Biochemist: The target is a bacterial anaerobic ribonucleoside-triphosphate reductase-activating protein, or possibly one domain of it.

Its sequence is: MRYGQIRQYDIANGPGIRATVFVTGCSRRCVNCFNEEYQDFNAGSEWTAAETERLISYLQDDTNSGLTLLGGEPMENAEDLLALVQAVRRAVPEKSIWVYSGFLYEEILTQPARKALLEACDVLVDGPFVDAMKDPGLYFRGSSNQRIIDVAKSREAGRAVLLWPDGR

The starting minibinder is: SKKMKVTPKILVEAAENAKEDAEKNPNHLDRAFKYLVFLESKYTKSQEAVDLAKKYEKKEGKERMEALSELLEVFKAL

The predicted pose of the binder on its target:
Amino acid sequence: MRYGQIRQYDIANGPGIRATVFVTGCSRRCVNCFNEEYQDFNAGSEWTAAETERLISYLQDDTNSGLTLLGGEPMENAEDLLALVQAVRRAVPEKSIWVYSGFLYEEILTQPARKALLEACDVLVDGPFVDAMKDPGLYFRGSSNQRIIDVAKSREAGRAVLLWPDGR
Amino acid sequence: SKKMKVTPKILVEAAENAKEDAEKNPNHLDRAFKYLVFLESKYTKSQEAVDLAKKYEKKEGKERMEALSELLEVFKAL
């Protein structure tokens, strides 16, 4: 897979101070996409073992709260990202893993590689950005159609279960 | 230990990332600004950062982007 950026100190894409990976590649053509530079599957740099080692070192820092997967569309790189998530789980099992997707939870479950990546993460932020539903007051989302989903509880319930049921 | 140590260098890098995001998506701006002030007040206790938060508490749009830029300069001076 390829990536556009690795951030050590990200505060915008999940709780606390996170390490964030922006993968490249997205087949979706959302209106007013905020990450247009990450849509091209050929954009960015090649992900190697050196990037995995760098990311793990960021996650080992005491200020770090976890890992966020974002970018273009993480579910377009599901097999490679699953391998990365498994390496992270072995090295820093206590850190939370958040994944963003323009696909819905229910759509992700229909594709085995995407389902495997999803189930290796703790939290899914699902749904495309919809400009007509834009709300600058939302935490970790751009538009009100998007959901913050507790992956483990959703698997147990057999349906999407929100991380914060009070509508946060 | 879960003891967190947030330094001025970390605040600068977090603020630079937040500014980059806010230039692309203004939805990040308000929360990022408030969280940076929270981190600073908890770990470095700069009165300048607290004063900036109060100054910009009810501001919107361009003024919030200016607030984030001012906060970044405060962090660089720590």

Where is the site?

Structural biologist: Mostly on loops, including target Y9, I11, A12, I17, F34 and much of the stretch from D135 to G142, with target R7 on a strand and E37 on a helix. All structures and binding outcomes here are computed, not measured.

Biochemist: Can the binder replacements N27Q and Y35E together be regarded as beneficial?

Structural biologist: No, they are predicted to be detrimental. On binder helix 2, N27 hydrogen-bonds to the target G142 backbone, and Y35 rests against target I11 and G16. The variant cannot be placed reliably, and neither replacement can be blamed alone.

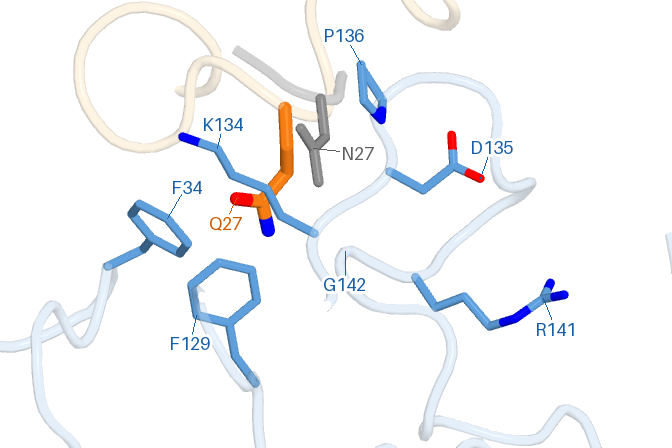
N27Q, with the old side chain gray, the new one orange, and target residues including P136 and G142 blue. These views use one predicted model apiece and draw its polar contacts as dashes; the text goes by what most predictions agree on, which may be fewer bonds.

Biochemist: Does K3E with N25H raise, lower or preserve binding?

Structural biologist: It lowers predicted binding. Both sit in binder loops. H25 keeps N25's contact with target F34 and adds hydrogen bonds to the target C33 and F34 backbone, while E3 loses K3's faint touch on target D62. These contacts don't explain the decline.

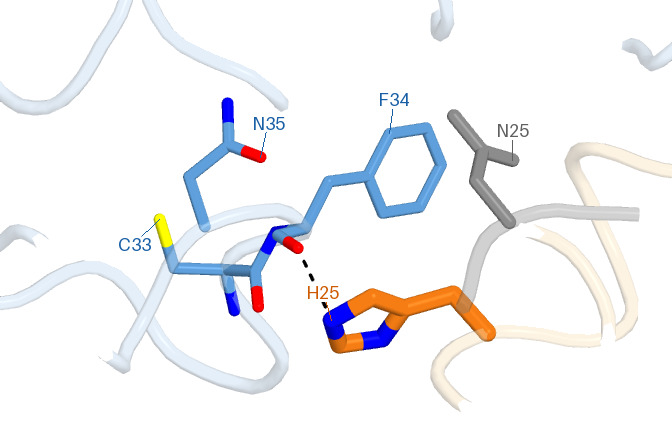
N25H beside target C33, F34 and N35.

Biochemist: After N17Q, does binding go down?

Structural biologist: Yes, the prediction drops sharply. N17, on binder helix 1, lies against target R7 and hydrogen-bonds to the target Y9 backbone. Glutamine yields no dependable pose; its extra methylene may carry the amide out of position.

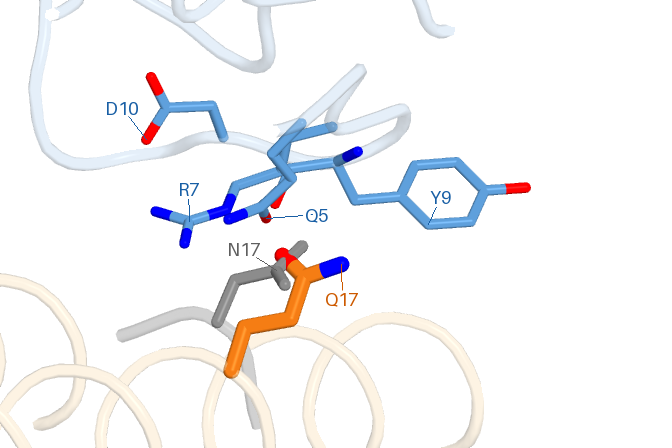
N17Q near target R7 and Y9.

Biochemist: Will the target be bound less tightly after I10F?

Structural biologist: Yes, less tightly in the model. I10, on binder helix 1, nestles against target Y9 and T63. With phenylalanine the placement is uncertain, perhaps because the ring is too bulky.

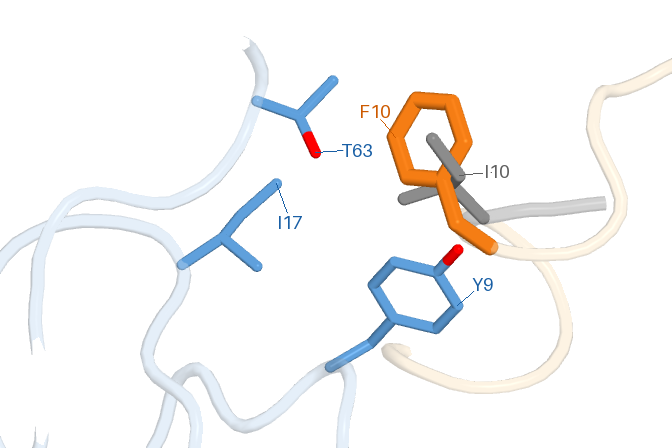
I10F with target Y9, I17 and T63.

Biochemist: Should I expect D21S to boost binding?

Structural biologist: Yes, a boost is predicted, and this variant becomes the running best. D21, on binder helix 1, forms a salt bridge with target R7 but sits near the negative target D10. Serine hydrogen-bonds to that arginine, presumably keeping a partner while shedding the repulsion.

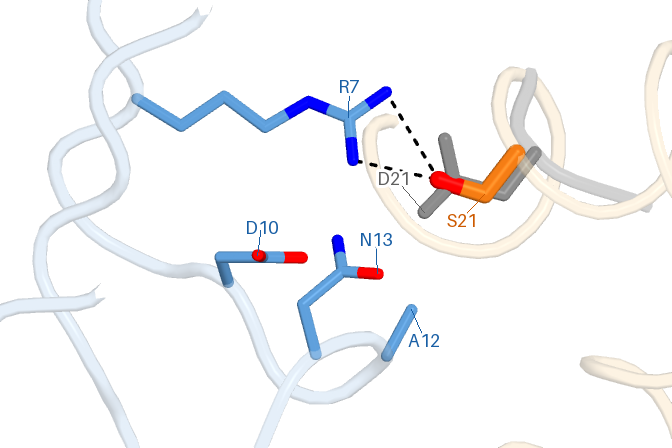
D21S beside target R7 and D10.

Biochemist: With S21 carried forward, is N27I beneficial?

Structural biologist: No, it is modelled as detrimental. Binder N27 now hydrogen-bonds to the backbone of target D135 and G142. Isoleucine touches target P136 and G142, but its side chain cannot make those bonds, which probably accounts for the loss.

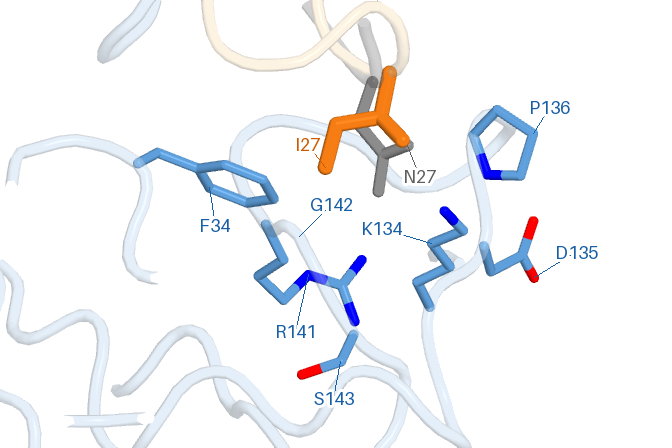
N27I with target D135, P136 and G142.

Biochemist: Does A14L raise, lower or preserve binding?

Structural biologist: It lowers computed binding. A14, on binder helix 1, only grazes target Y9 and I11. Leucine reaches target Y9, D10 and I17, but binder I10 loses target T63. The added bulk may disturb how the helix sits.

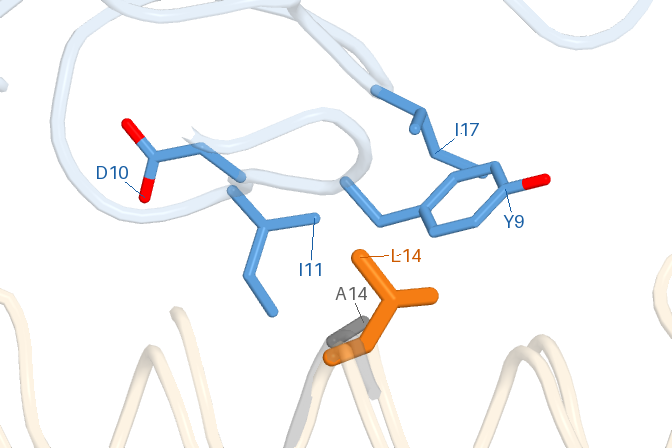
A14L among target Y9, D10, I11 and I17.

Biochemist: Does binding fall after H28W?

Structural biologist: Yes, a steep fall is predicted. H28, on binder helix 2, touches target A12 and hydrogen-bonds to its backbone. Tryptophan spreads across target A12, N13 and F34, but the binder shifts, and its N27 loses target D135, P136 and G142. The large ring seems to displace that neighbouring anchor.

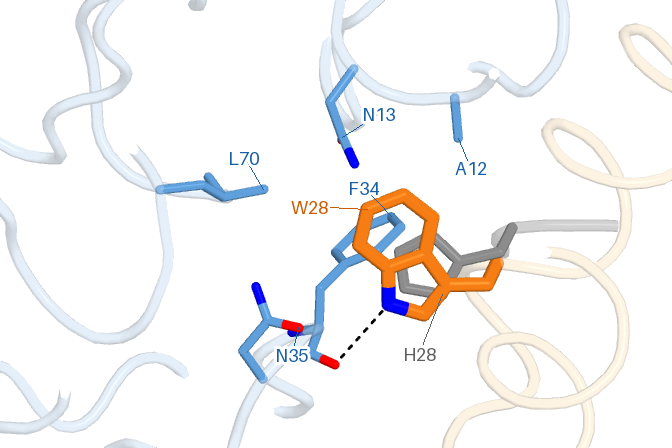
H28W near target A12, N13 and F34, with the old binder laid onto the new pose.

Biochemist: Will K9Q with L39T loosen the hold on the target?

Structural biologist: Yes, a far looser hold is expected, with no trustworthy pose. K9, on binder helix 1, merely brushes target Y9, while L39, on helix 2, meets target I17. Shorter, more polar threonine might spoil that hydrophobic contact, but the two effects aren't separated.

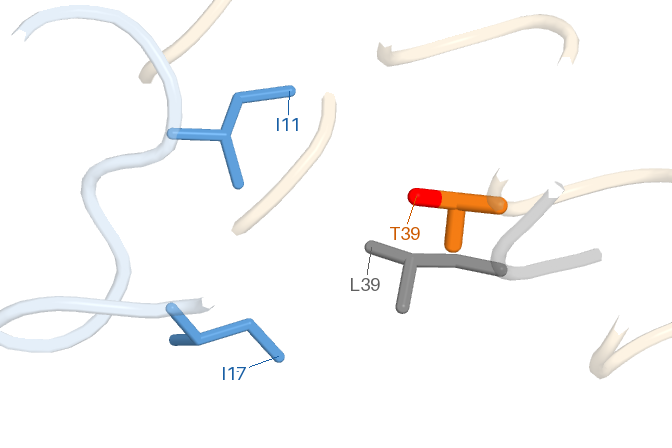
L39T near target I11 and I17, with the variant laid onto the earlier design's pose.

Biochemist: Should I expect a boost from L39P?

Structural biologist: No, expect a large decline. Proline gives up leucine's contact with target I17, the binder moves, and its N27 loses its hydrogen bonds to the target. Lacking a backbone amide hydrogen, proline may also disrupt helix 2.

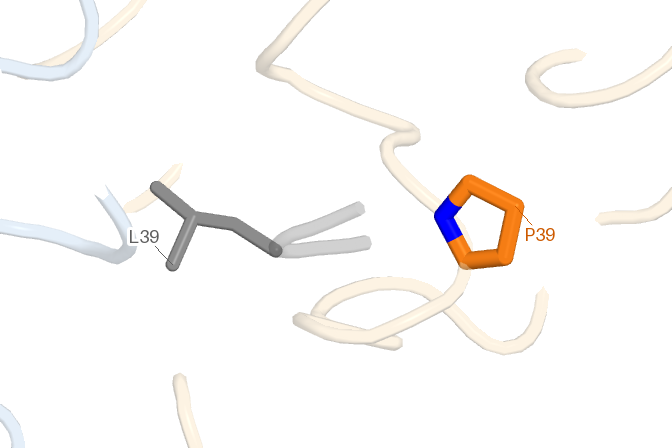
L39P, with the old binder laid onto the new pose.

Biochemist: Can L36Q be regarded as beneficial?

Structural biologist: No, it is predicted to be strongly detrimental. L36, on binder helix 2, covers target I11 alongside binder A18 and Y35. Glutamine leaves the docking unresolved, suggesting that a polar amide suits this hydrophobic cluster poorly.

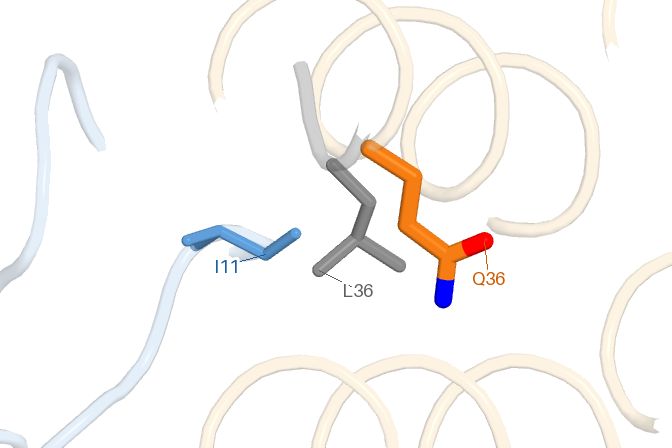
L36Q beside target I11.

Biochemist: Does N17L raise, lower or preserve binding?

Structural biologist: It greatly lowers predicted binding, and no reliable arrangement emerges. Leucine is about asparagine's size but has no amide to offer the target Y9 backbone. Taken with N17Q, this suggests that both reach and polarity matter.

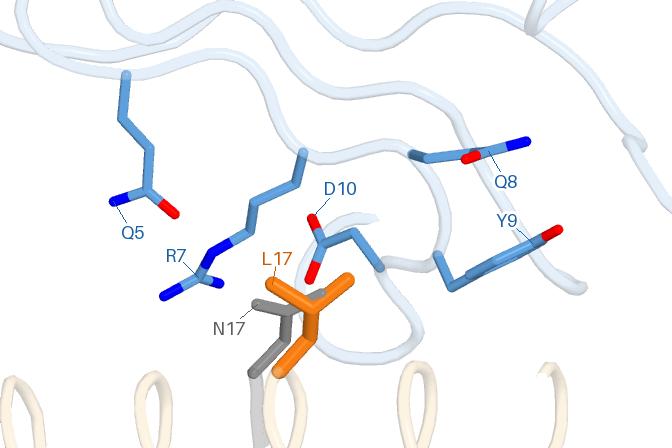
N17L near target R7 and Y9, with the variant laid onto the earlier design's pose.

Biochemist: After A32V, does binding go down?

Structural biologist: No, modelled binding goes up instead, giving a new running best. A32, on binder helix 2, scarcely reaches target I11. Valine fits against target I11 and A12, apparently filling spare hydrophobic space. Binder R31 also gains contact with target A12 and a hydrogen bond to its backbone.

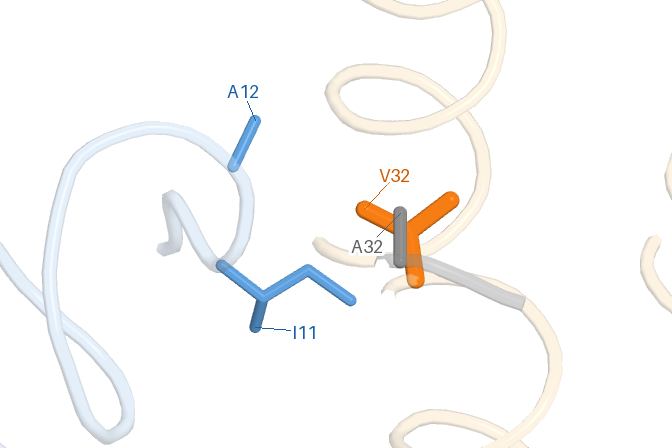
A32V beside target I11 and A12.

Biochemist: With S21 and V32 in the binder, will the target be bound less tightly after H28V?

Structural biologist: No, about equally tightly by prediction. Valine drops histidine's hydrogen bond to target A12 and hardly contacts it, while binder E20 gains a hydrogen bond to target Q5. The lost bond may be dispensable or compensated. The running best keeps H28.

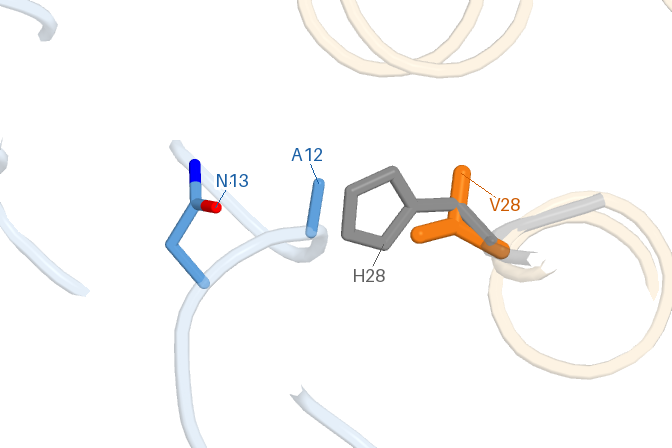
H28V near target A12 and N13.

Biochemist: Should I expect T44Q to boost binding?

Structural biologist: No, expect essentially no change. Neither side chain at this helix 2 position contacts the target steadily. Binder I10 loses target T63 without evident cost, and the running best stands.

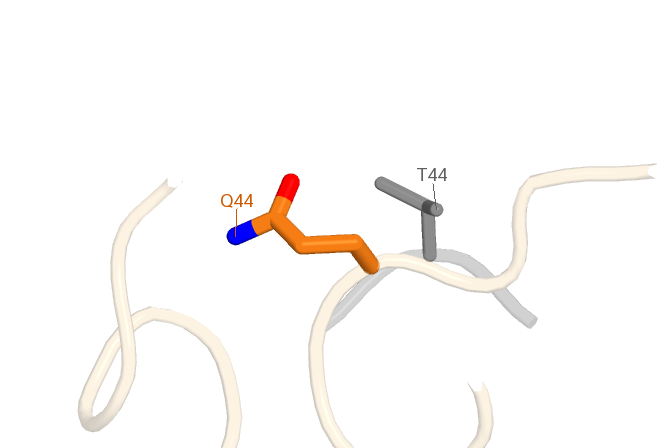
T44Q, with no target residue close enough to draw.

Biochemist: Is A14L beneficial now that the binder carries V32?

Structural biologist: No, it is again predicted to be detrimental. Leucine replaces alanine's light touch by pressing on target Y9, D10 and I17, while binder I10, R31 and L39 lose packing with target T63, A12 and I17, respectively. Local bulk seems to cost fit elsewhere.

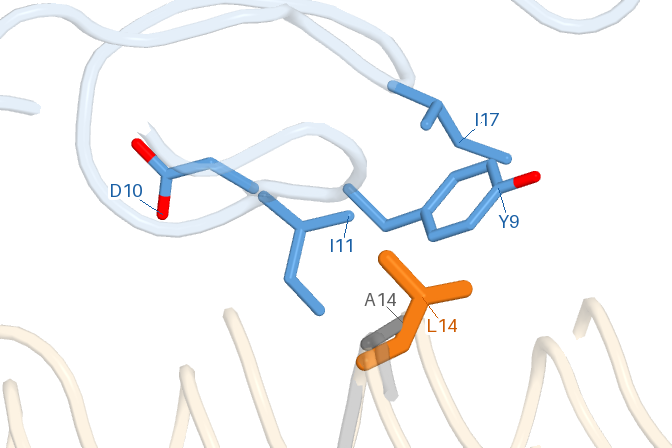
A14L with target Y9, D10, I11 and I17.

Biochemist: Does K24E raise, lower or preserve binding?

Structural biologist: It lowers computed binding. K24, on binder helix 1, forms a salt bridge with target E37. Glutamate puts a like charge there and pairs with target R7 instead, while binder S21 and H28 lose their hydrogen bonds to target R7 and A12. Repulsion and competition for the arginine could both contribute.

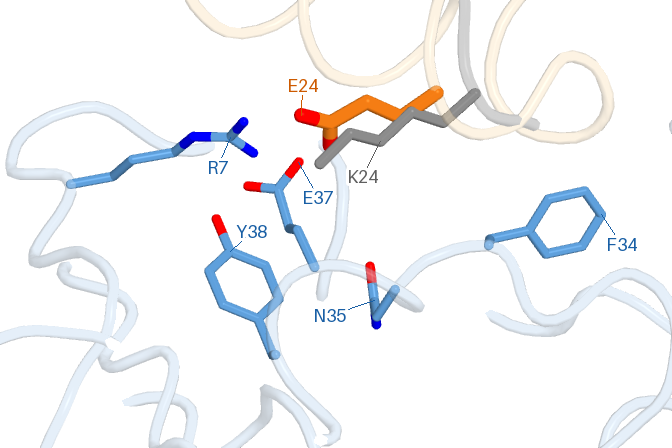
K24E near target R7, F34 and E37.

Biochemist: After E40A with T44Q, does binding go down?

Structural biologist: No, predicted binding goes up, and both replacements are kept. Neither helix 2 position has a lasting target contact before or after, and binder I10 and R31 lose packing with target T63 and A12, so the contacts don't explain the gain. T44Q alone is neutral, which points to E40A, by itself or in combination.

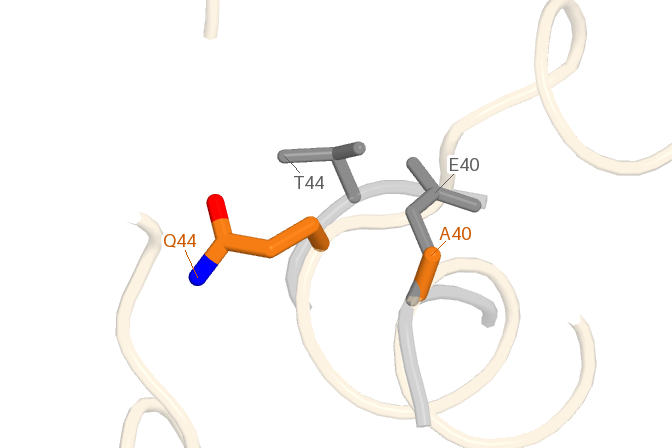
E40A and T44Q, with no target residue close enough to draw.

Biochemist: Which design is best overall?

Structural biologist: The one carrying D21S, A32V, E40A and T44Q. It is predicted to bind far better than the start, with a confidently modelled interface.

Its sequence is: SKKMKVTPKILVEAAENAKESAEKNPNHLDRVFKYLVFLASKYQKSQEAVDLAKKYEKKEGKERMEALSELLEVFKAL

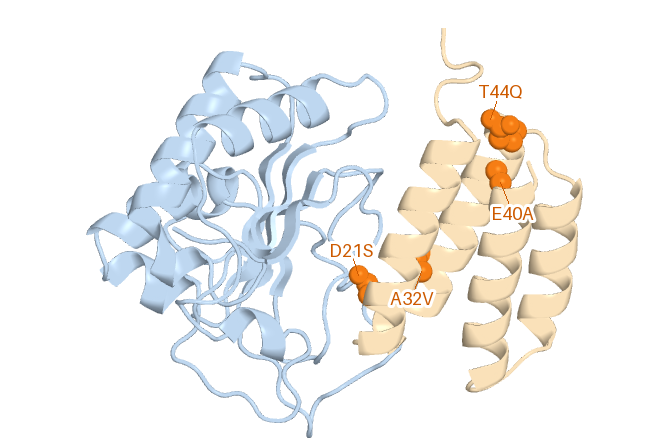
The whole final complex, with the target pale blue, the binder pale orange, and the D21S, A32V, E40A and T44Q side chains as orange spheres.

Biochemist: What does this target want from a binder?

Structural biologist: The predictions favor a closely fitted hydrophobic patch: binder A18, V32, Y35 and L36 around target I11, binder L39 on target I17, and binder I10 on target Y9. Around it, they favor asparagines at binder positions 17 and 27 to hydrogen-bond to the target backbone, a small neutral polar side chain at 21 beside target R7 and D10, and a positive charge at 24 facing target E37.

They disfavor extra bulk at binder positions 10 and 14, tryptophan at 28 although valine is tolerated, a longer amide at 17, hydrophobic replacements at 17 or 27, negative charge at 21 or 24, a polar side chain at 36, and proline at 39.